A binder for this site on a phage N-6-adenine-methyltransferase had to complement a chemically mixed surface. Aromatic and aliphatic groups on the target's helices lay among charged side chains, beside loops offering polar groups and exposed backbone. The problem was to bury the nonpolar area without stranding polar groups away from water or a partner.

Target sequence: MKNPEIMFSSKTDEWSTPQSFFDKLNAEFDFNLDAAATDENHKCSRYFTAKEDGLTQNWGGCRVFCNPPYSQIEKWAAKAFFETKQDNTLVVLLIPARTDTKYFHNYIAGRAEIRFIKGRLKFGNSKNSAPFPSMVVIFRGPYA

Starting binder sequence: LIEEYFDVFDKYMAIVKRLDYEERQKSPEYKKISARLVELFFEIMDNEDFDEELIEEYEKKRYQ

Co-folded model of the target and the binder:
């Protein structure tokens, strides 16, 4: 993930989650909020888009699915960490599994449950597998 | 920087206790404070000179 043009392009910074993969996670977590969505592609009936900016919104009391812009993972992980200080709040991130990065060591390791995904996902805006491995990162608040 | 982070974190938690879910959704104060908290955390974590152990020691002292 060292190509700055790809990482900072709005067209390539939006990796739409495969529906079949989401359905498997949703069977476990029963999400009721999609924090980083679009009007055209959201996984929950309640969702935030770039217009609302999920980083500024209240996620408290929700079971949140979040596939954030990958150029800003640190901020979205920080948001998940703080929002899950609220009771009954669960946040599940779908992000690249890049264990050699600052974001992994500073925001994820030791702060959340991590599930590494075997193989590569085929995100909805590509016919081919993603150029990166993925992980599911789970932040659980009190009573969640 | 660390002091400001914990000052803002205290304000965040105070808002969470004071406002219910619907009030937080409409609160400019909540939006400002939550965004500032994320930015401060990012600045602390991105700073190569900051020591996680020092941050933990400050937290312990502040919240005994």

All structures and binding effects described here came from computation, not experiment.

The starting binder laid its third helix across the target surface around Ala78, Phe82 and Tyr107. Its first helix also touched target Phe82, and its second reached the loop around target Asn58. A script chose the mutations, all in the binder, and applied them to the incumbent, the best design so far.

## Variant 1: Val38Phe

Val38Phe improved predicted binding. In the third helix, valine had packed against target Lys75, Ala78 and Lys79. Phenylalanine kept these partners and reached target Phe82, probably burying more nonpolar surface.

The pose also shifted. Binder Tyr5 and Phe9 left target Phe82, and binder Tyr12 lost its hydrogen bond to that residue's backbone. Binder Phe42 gained target Ala78, while binder Asp46 formed a backbone hydrogen bond with target Lys102 but approached the like charge of target Glu74. This variant became the incumbent.

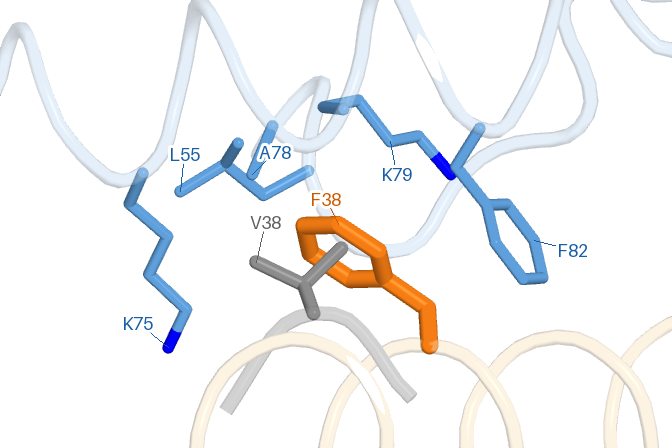
Val38Phe near target Lys75, Ala78, Lys79 and Phe82, with the old side chain gray, the new one orange and target residues blue. Throughout, dashed lines are the polar contacts of just the one model drawn; only those that persist from model to model count as bonds in the text.

## Variant 2: Phe42Ile

Phe42Ile scored far below the incumbent. One helical turn beyond Phe38, the binder's ring had rested on target Glu74, Lys75 and Ala78. Isoleucine gave no reliable pose, perhaps because a short, branched group could not cover the same surface.

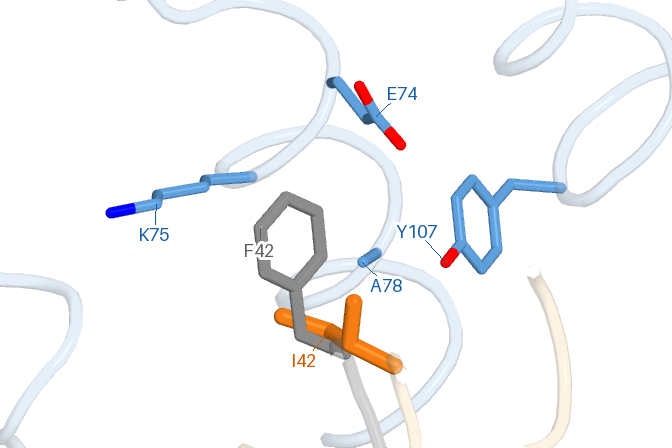
Phe42Ile beside target Glu74, Lys75 and Ala78.

## Variant 3: Gln25Val

With Gln25Val, predicted affinity decreased sharply. In the second helix, glutamine had hydrogen-bonded to the backbone of target Gly60. Valine's side chain cannot form that bond, which may explain why the binder's placement became uncertain.

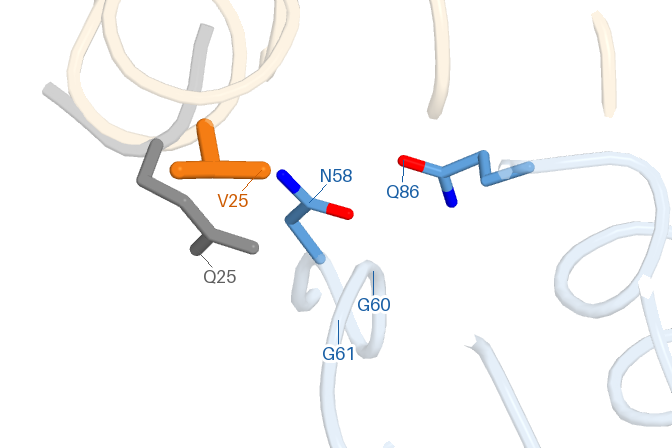
Gln25Val overlaid on the incumbent's pose near target Asn58 and Gly60.

## Variant 4: Met45Ala

Met45Ala was expected to be a much weaker binder. Late in the third helix, methionine had packed on target Asn106 and Tyr107 and made a backbone hydrogen bond with Asn106. Alanine gave no dependable complex, plausibly because its methyl group could not supply that packing.

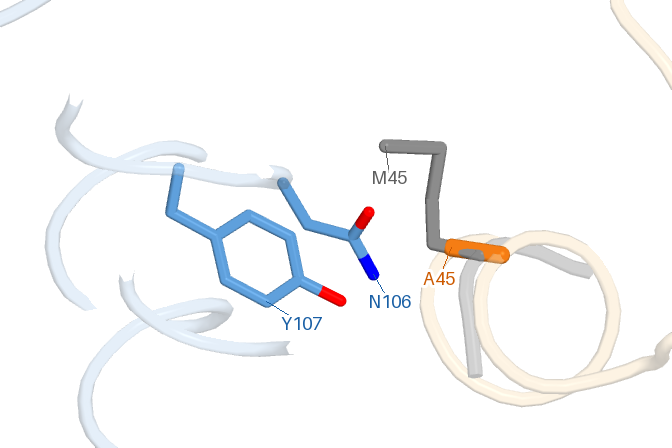
Met45Ala overlaid on the incumbent's pose beside target Asn106 and Tyr107.

## Variant 5: Phe9Arg and Gln25Val

Together, Phe9Arg and Gln25Val ranked far lower than the incumbent, with no convincing pose. Binder Phe9, in the first helix, had lacked a steady target contact. Gln25Val had been damaging alone, so the effect of arginine remained unknown.

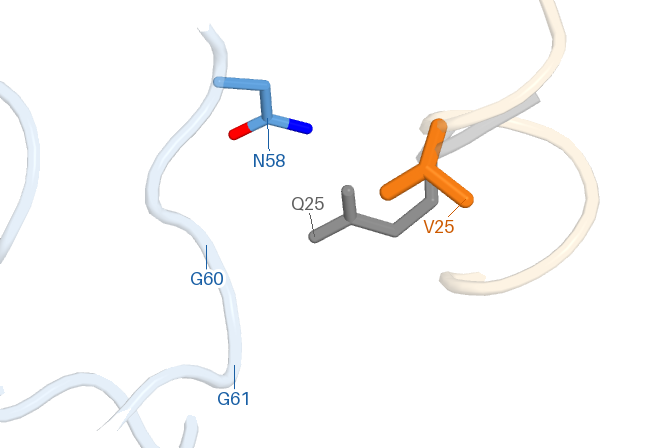
Gln25Val overlaid on the incumbent's pose near target Gly60 and Gly61.

## Variant 6: Phe42Glu

Phe42Glu greatly reduced predicted binding and left the pose unresolved. It removed the ring that had covered target Glu74, Lys75 and Ala78. A carboxylate might have paired with Lys75, but repulsion from Glu74 and lost nonpolar packing probably mattered more.

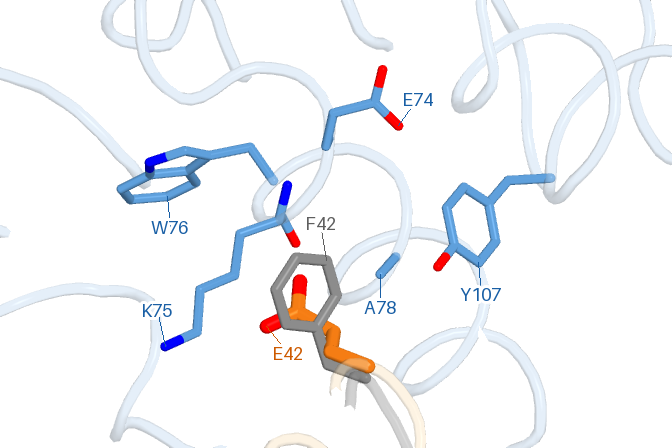
Phe42Glu overlaid on the incumbent's pose near target Glu74, Lys75 and Ala78.

## Variant 7: Phe38Leu and Met45Leu

The combination of Phe38Leu and Met45Leu scored well below the incumbent and could not be placed reliably. Both mutations preserved hydrophobicity but changed shape, respectively against target Ala78 and Phe82 and against target Asn106 and Tyr107. This variant could not separate their effects.

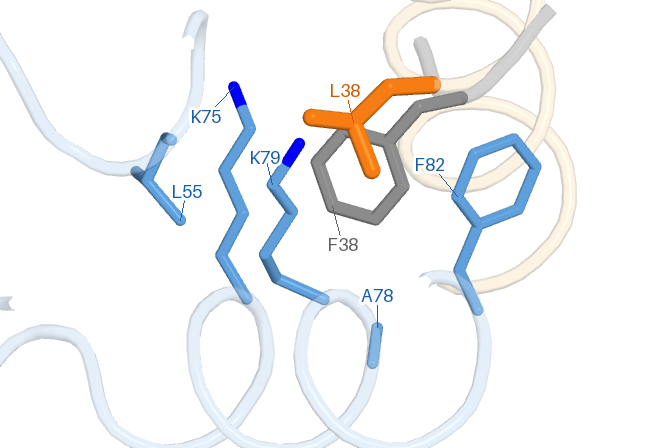
Phe38Leu overlaid on the incumbent's pose near target Ala78 and Phe82.

## Variant 8: Phe38Met

Phe38Met caused a large decrease in predicted affinity, and no trustworthy pose emerged. Flexible methionine may have matched target Lys75, Ala78, Lys79 and Phe82 less well than a rigid ring. Size alone was no explanation, since the smaller valine had supported the starting pose.

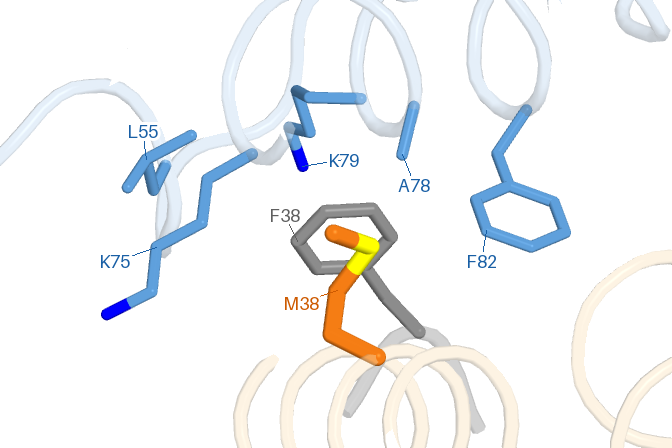
Phe38Met among target Lys75, Ala78, Lys79 and Phe82.

## Variant 9: Tyr21Leu and Phe41Ile

Tyr21Leu with Phe41Ile ranked much lower, leaving the binding geometry in doubt. Binder Tyr21 had lain against target Gly60 and Gly61, and binder Phe41 against target Ala78, Phe81, Phe82 and Tyr107. Flat rings suit both exposed backbone and aromatic clusters, so either loss could have been responsible.

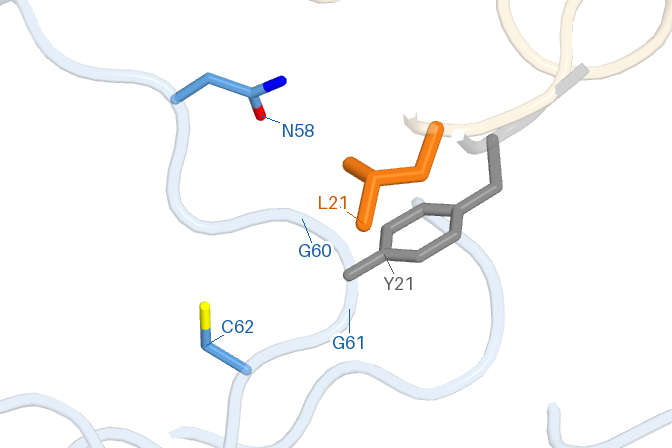
Tyr21Leu beside target Gly60 and Gly61.

## Variant 10: Phe38Gln

For Phe38Gln, predicted binding was greatly reduced, with no settled pose. A polar amide was probably a poor replacement for a ring against target Ala78 and Phe82, where burial would cost it hydrogen bonds to water.

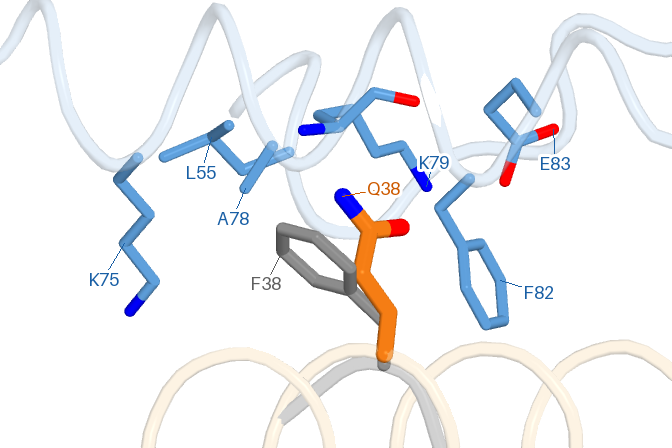
Phe38Gln overlaid on the incumbent's pose near target Ala78 and Phe82.

## Variant 11: Phe38Leu

Phe38Leu alone was expected to bind far more weakly. Leucine gave no credible placement where the ring had met target Lys75, Ala78, Lys79 and Phe82, suggesting that shape mattered beyond hydrophobicity. This mutation could account for variant 7 without any harm from Met45Leu.

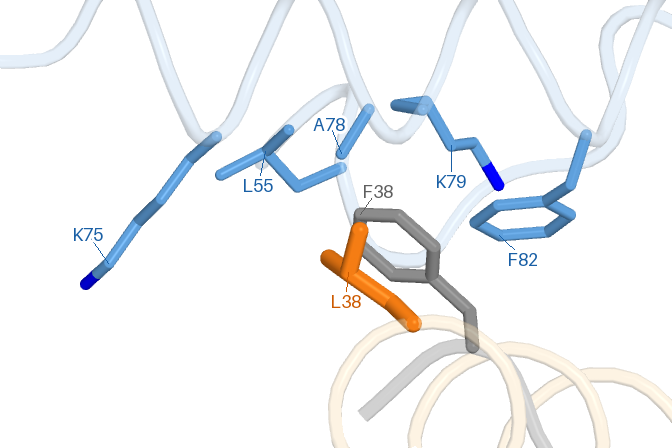
Phe38Leu among target Lys75, Ala78, Lys79 and Phe82.

## Variant 12: Phe42Met and Asp46Tyr

Pairing Phe42Met with Asp46Tyr sharply decreased predicted affinity and left no reliable complex. Methionine replaced the ring over target Glu74, Lys75 and Ala78. Tyrosine removed a charge that had been close to target Glu74 but had also formed a salt bridge with target Lys102. Neither mutation could be singled out.

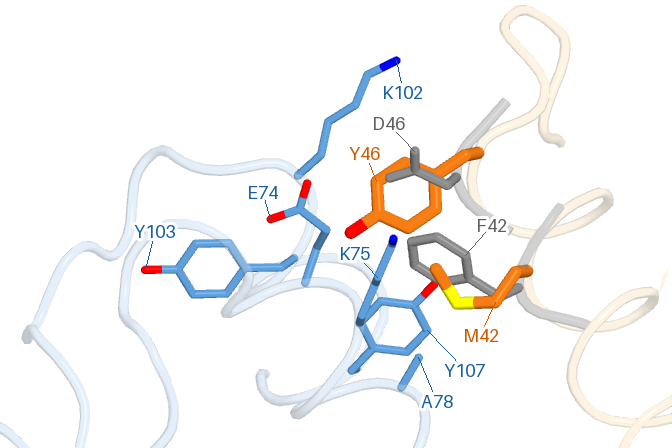
Phe42Met and Asp46Tyr near target Glu74, Lys75, Ala78 and Lys102.

## Variant 13: Gln25Val and Asp46Thr

Gln25Val plus Asp46Thr scored far below the incumbent, although a pose was retained. Valine lost the hydrogen bond to target Gly60 and found no steady partner. Threonine gave up the bonds to target Lys102 and only grazed target Glu74, removing the like-charge pairing. Binder Ala35 gained target Thr56, while binder Met45 lost its backbone hydrogen bond to target Asn106. Given variant 3, valine was the likelier liability.

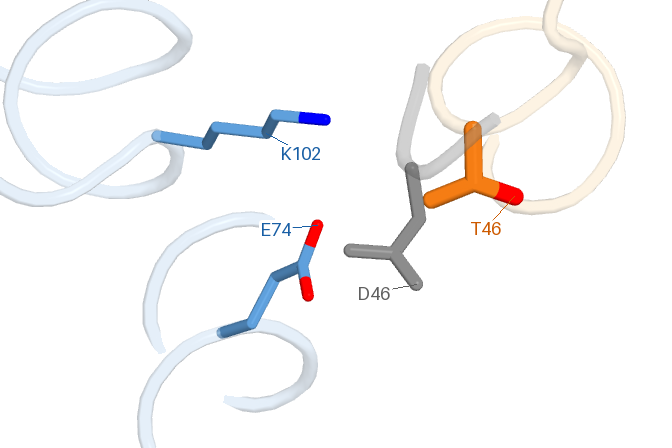
Asp46Thr near target Glu74 and Lys102.

## Variant 14: Ser34Ile

Ser34Ile ranked much lower than the incumbent. Serine, in the third helix, had only brushed target Phe82, and isoleucine made similarly faint contact with target Leu55, Lys79 and Glu83. Meanwhile, binder Tyr21 left target Gly60 and Gly61. The added bulk may have disturbed loop packing without providing useful burial.

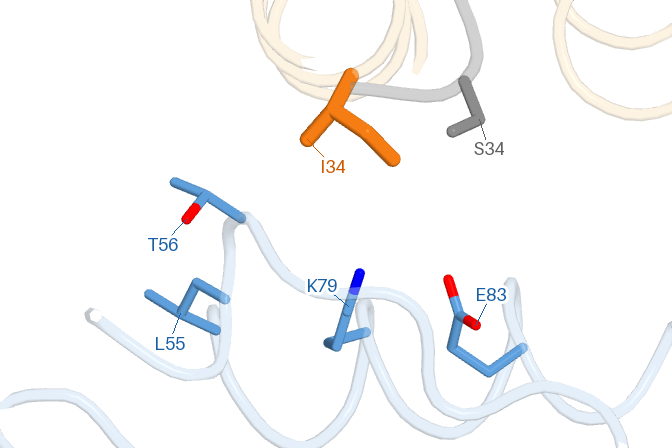
Ser34Ile near target Leu55, Lys79 and Glu83.

## Variant 15: Phe42His

Phe42His was expected to be a far weaker binder, and its pose was uncertain. Histidine retained an aromatic ring, but a smaller, more polar one. Covering target Ala78 and the aliphatic portions of target Glu74 and Lys75 apparently called for a broad nonpolar face.

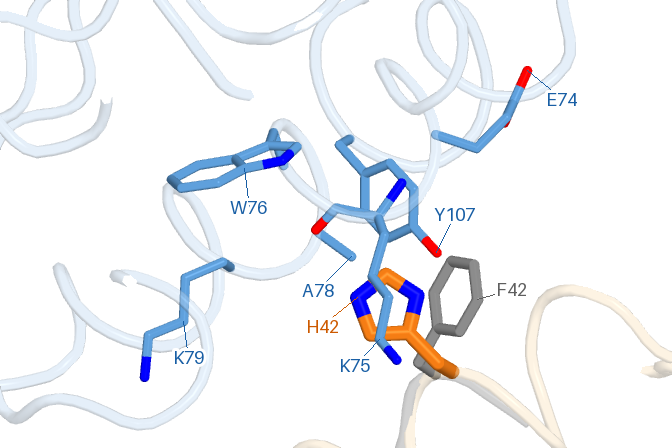
Phe42His overlaid on the incumbent's pose near target Glu74, Lys75 and Ala78.

## Variant 16: Gln25Leu

With Gln25Leu, predicted binding fell steeply, and no dependable pose remained. Leucine is closer to glutamine in size than valine is, and suits helices better, yet it too lacks a polar tip. This supported the inference that the hydrogen bond to target Gly60 mattered.

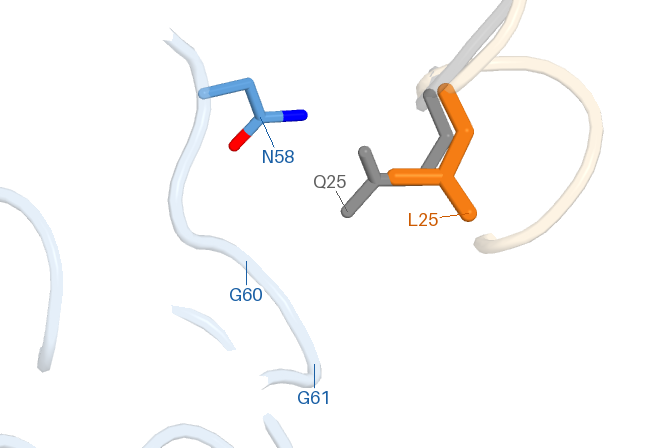
Gln25Leu overlaid on the incumbent's pose near target Asn58 and Gly60.

## Variant 17: Phe38Ser and Phe42Leu

Combining Phe38Ser and Phe42Leu produced a variant that scored far below the incumbent and had no clear placement. Both rings had packed on target Lys75 and Ala78. Removing them probably stripped much of the nonpolar cover from that helix, though their separate costs were unknown.

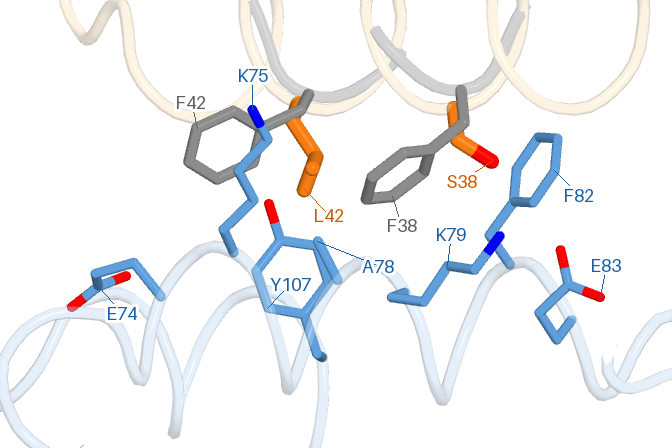
Phe38Ser and Phe42Leu overlaid on the incumbent's pose near target Lys75, Ala78 and Phe82.

## Variant 18: Lys31Ala and Phe38Leu

Lys31Ala with Phe38Leu greatly decreased predicted affinity and yielded no convincing complex. Binder Lys31, early in the third helix, had made only glancing contact with target Thr56 and Gln57. Trimming it did not rescue Phe38Leu, which had been damaging alone.

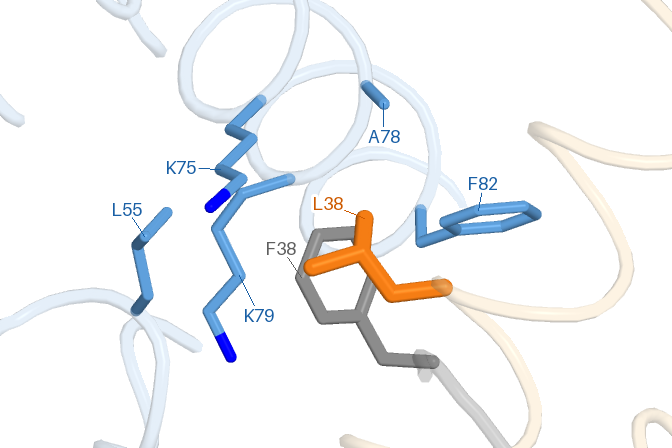
Phe38Leu near target Lys75, Ala78, Lys79 and Phe82.

## Variant 19: Tyr30Phe and Asp46Thr

Tyr30Phe with Asp46Thr ranked far higher and became the incumbent. Early in the third helix, tyrosine had packed on target Asn58 and hydrogen-bonded to target Gln86. Phenylalanine, lacking the hydroxyl, packed on both. Threonine again surrendered the bonds to target Lys102 and removed the negative charge beside target Glu74.

Elsewhere, binder Arg24 gained a salt bridge with target Asp87, binder Tyr21 traded target Gly60 for Asn88, and binder Ala35 met target Thr56. Binder Phe41 left target Ala78, and binder Met45 lost its backbone hydrogen bond. Better loop packing and reduced repulsion were both plausible contributors, but neither mutation was tested alone.

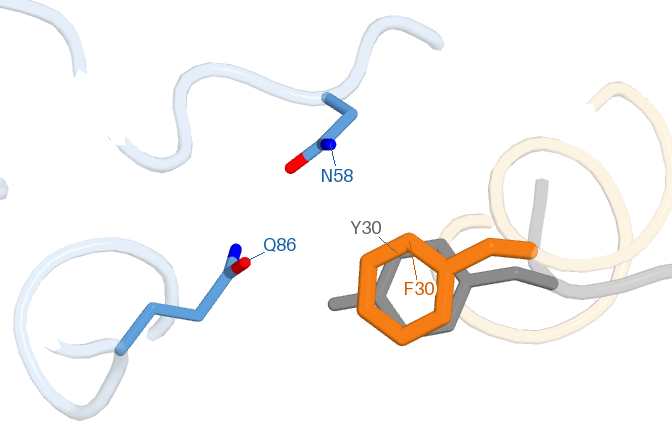
Tyr30Phe beside target Asn58 and Gln86.

## The resulting design

Variant 19 was the best overall, carrying Tyr30Phe, Val38Phe and Asp46Thr. It ranked far above the starting binder, with a confidently modelled interface.

Final binder sequence: LIEEYFDVFDKYMAIVKRLDYEERQKSPEFKKISARLFELFFEIMTNEDFDEELIEEYEKKRYQ

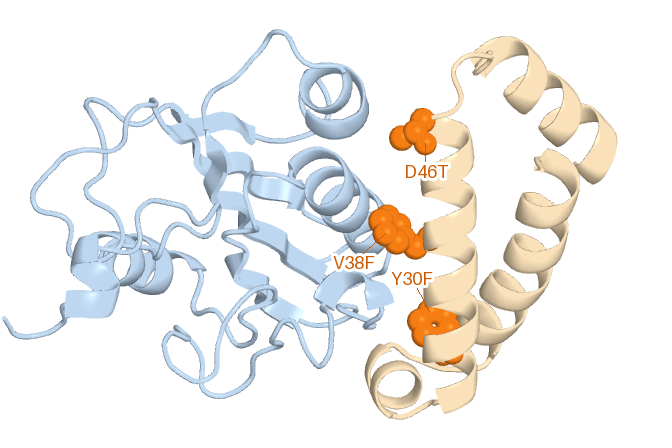
The final complex, with the target pale blue, the binder pale orange and side chains changed from the start as orange spheres.

## What the predictions favored

The predictions favored a nonpolar face on the binder's third helix. Phe38 and Phe42 covered the target helix around Lys75 and Ala78, Leu37 and Phe41 met target Phe82, and Met45 reached target Asn106 and Tyr107. Phenylalanine was the best residue tried at positions 38 and 42, and position 45 appeared to need more reach than alanine offered. At the edge, binder Glu39 paired with target Lys75.

Against the target's loops, the favored arrangement combined the binder rings Tyr21 and Phe30 with polar links, from binder Gln25 to target Gly60 and from binder Arg24 to target Asp87. A neutral threonine at binder position 46 was supported only together with Phe30.

The predictions argued against aliphatic or polar replacements for binder Phe38 and Phe42, nonpolar side chains at position 25, and branched bulk at position 34.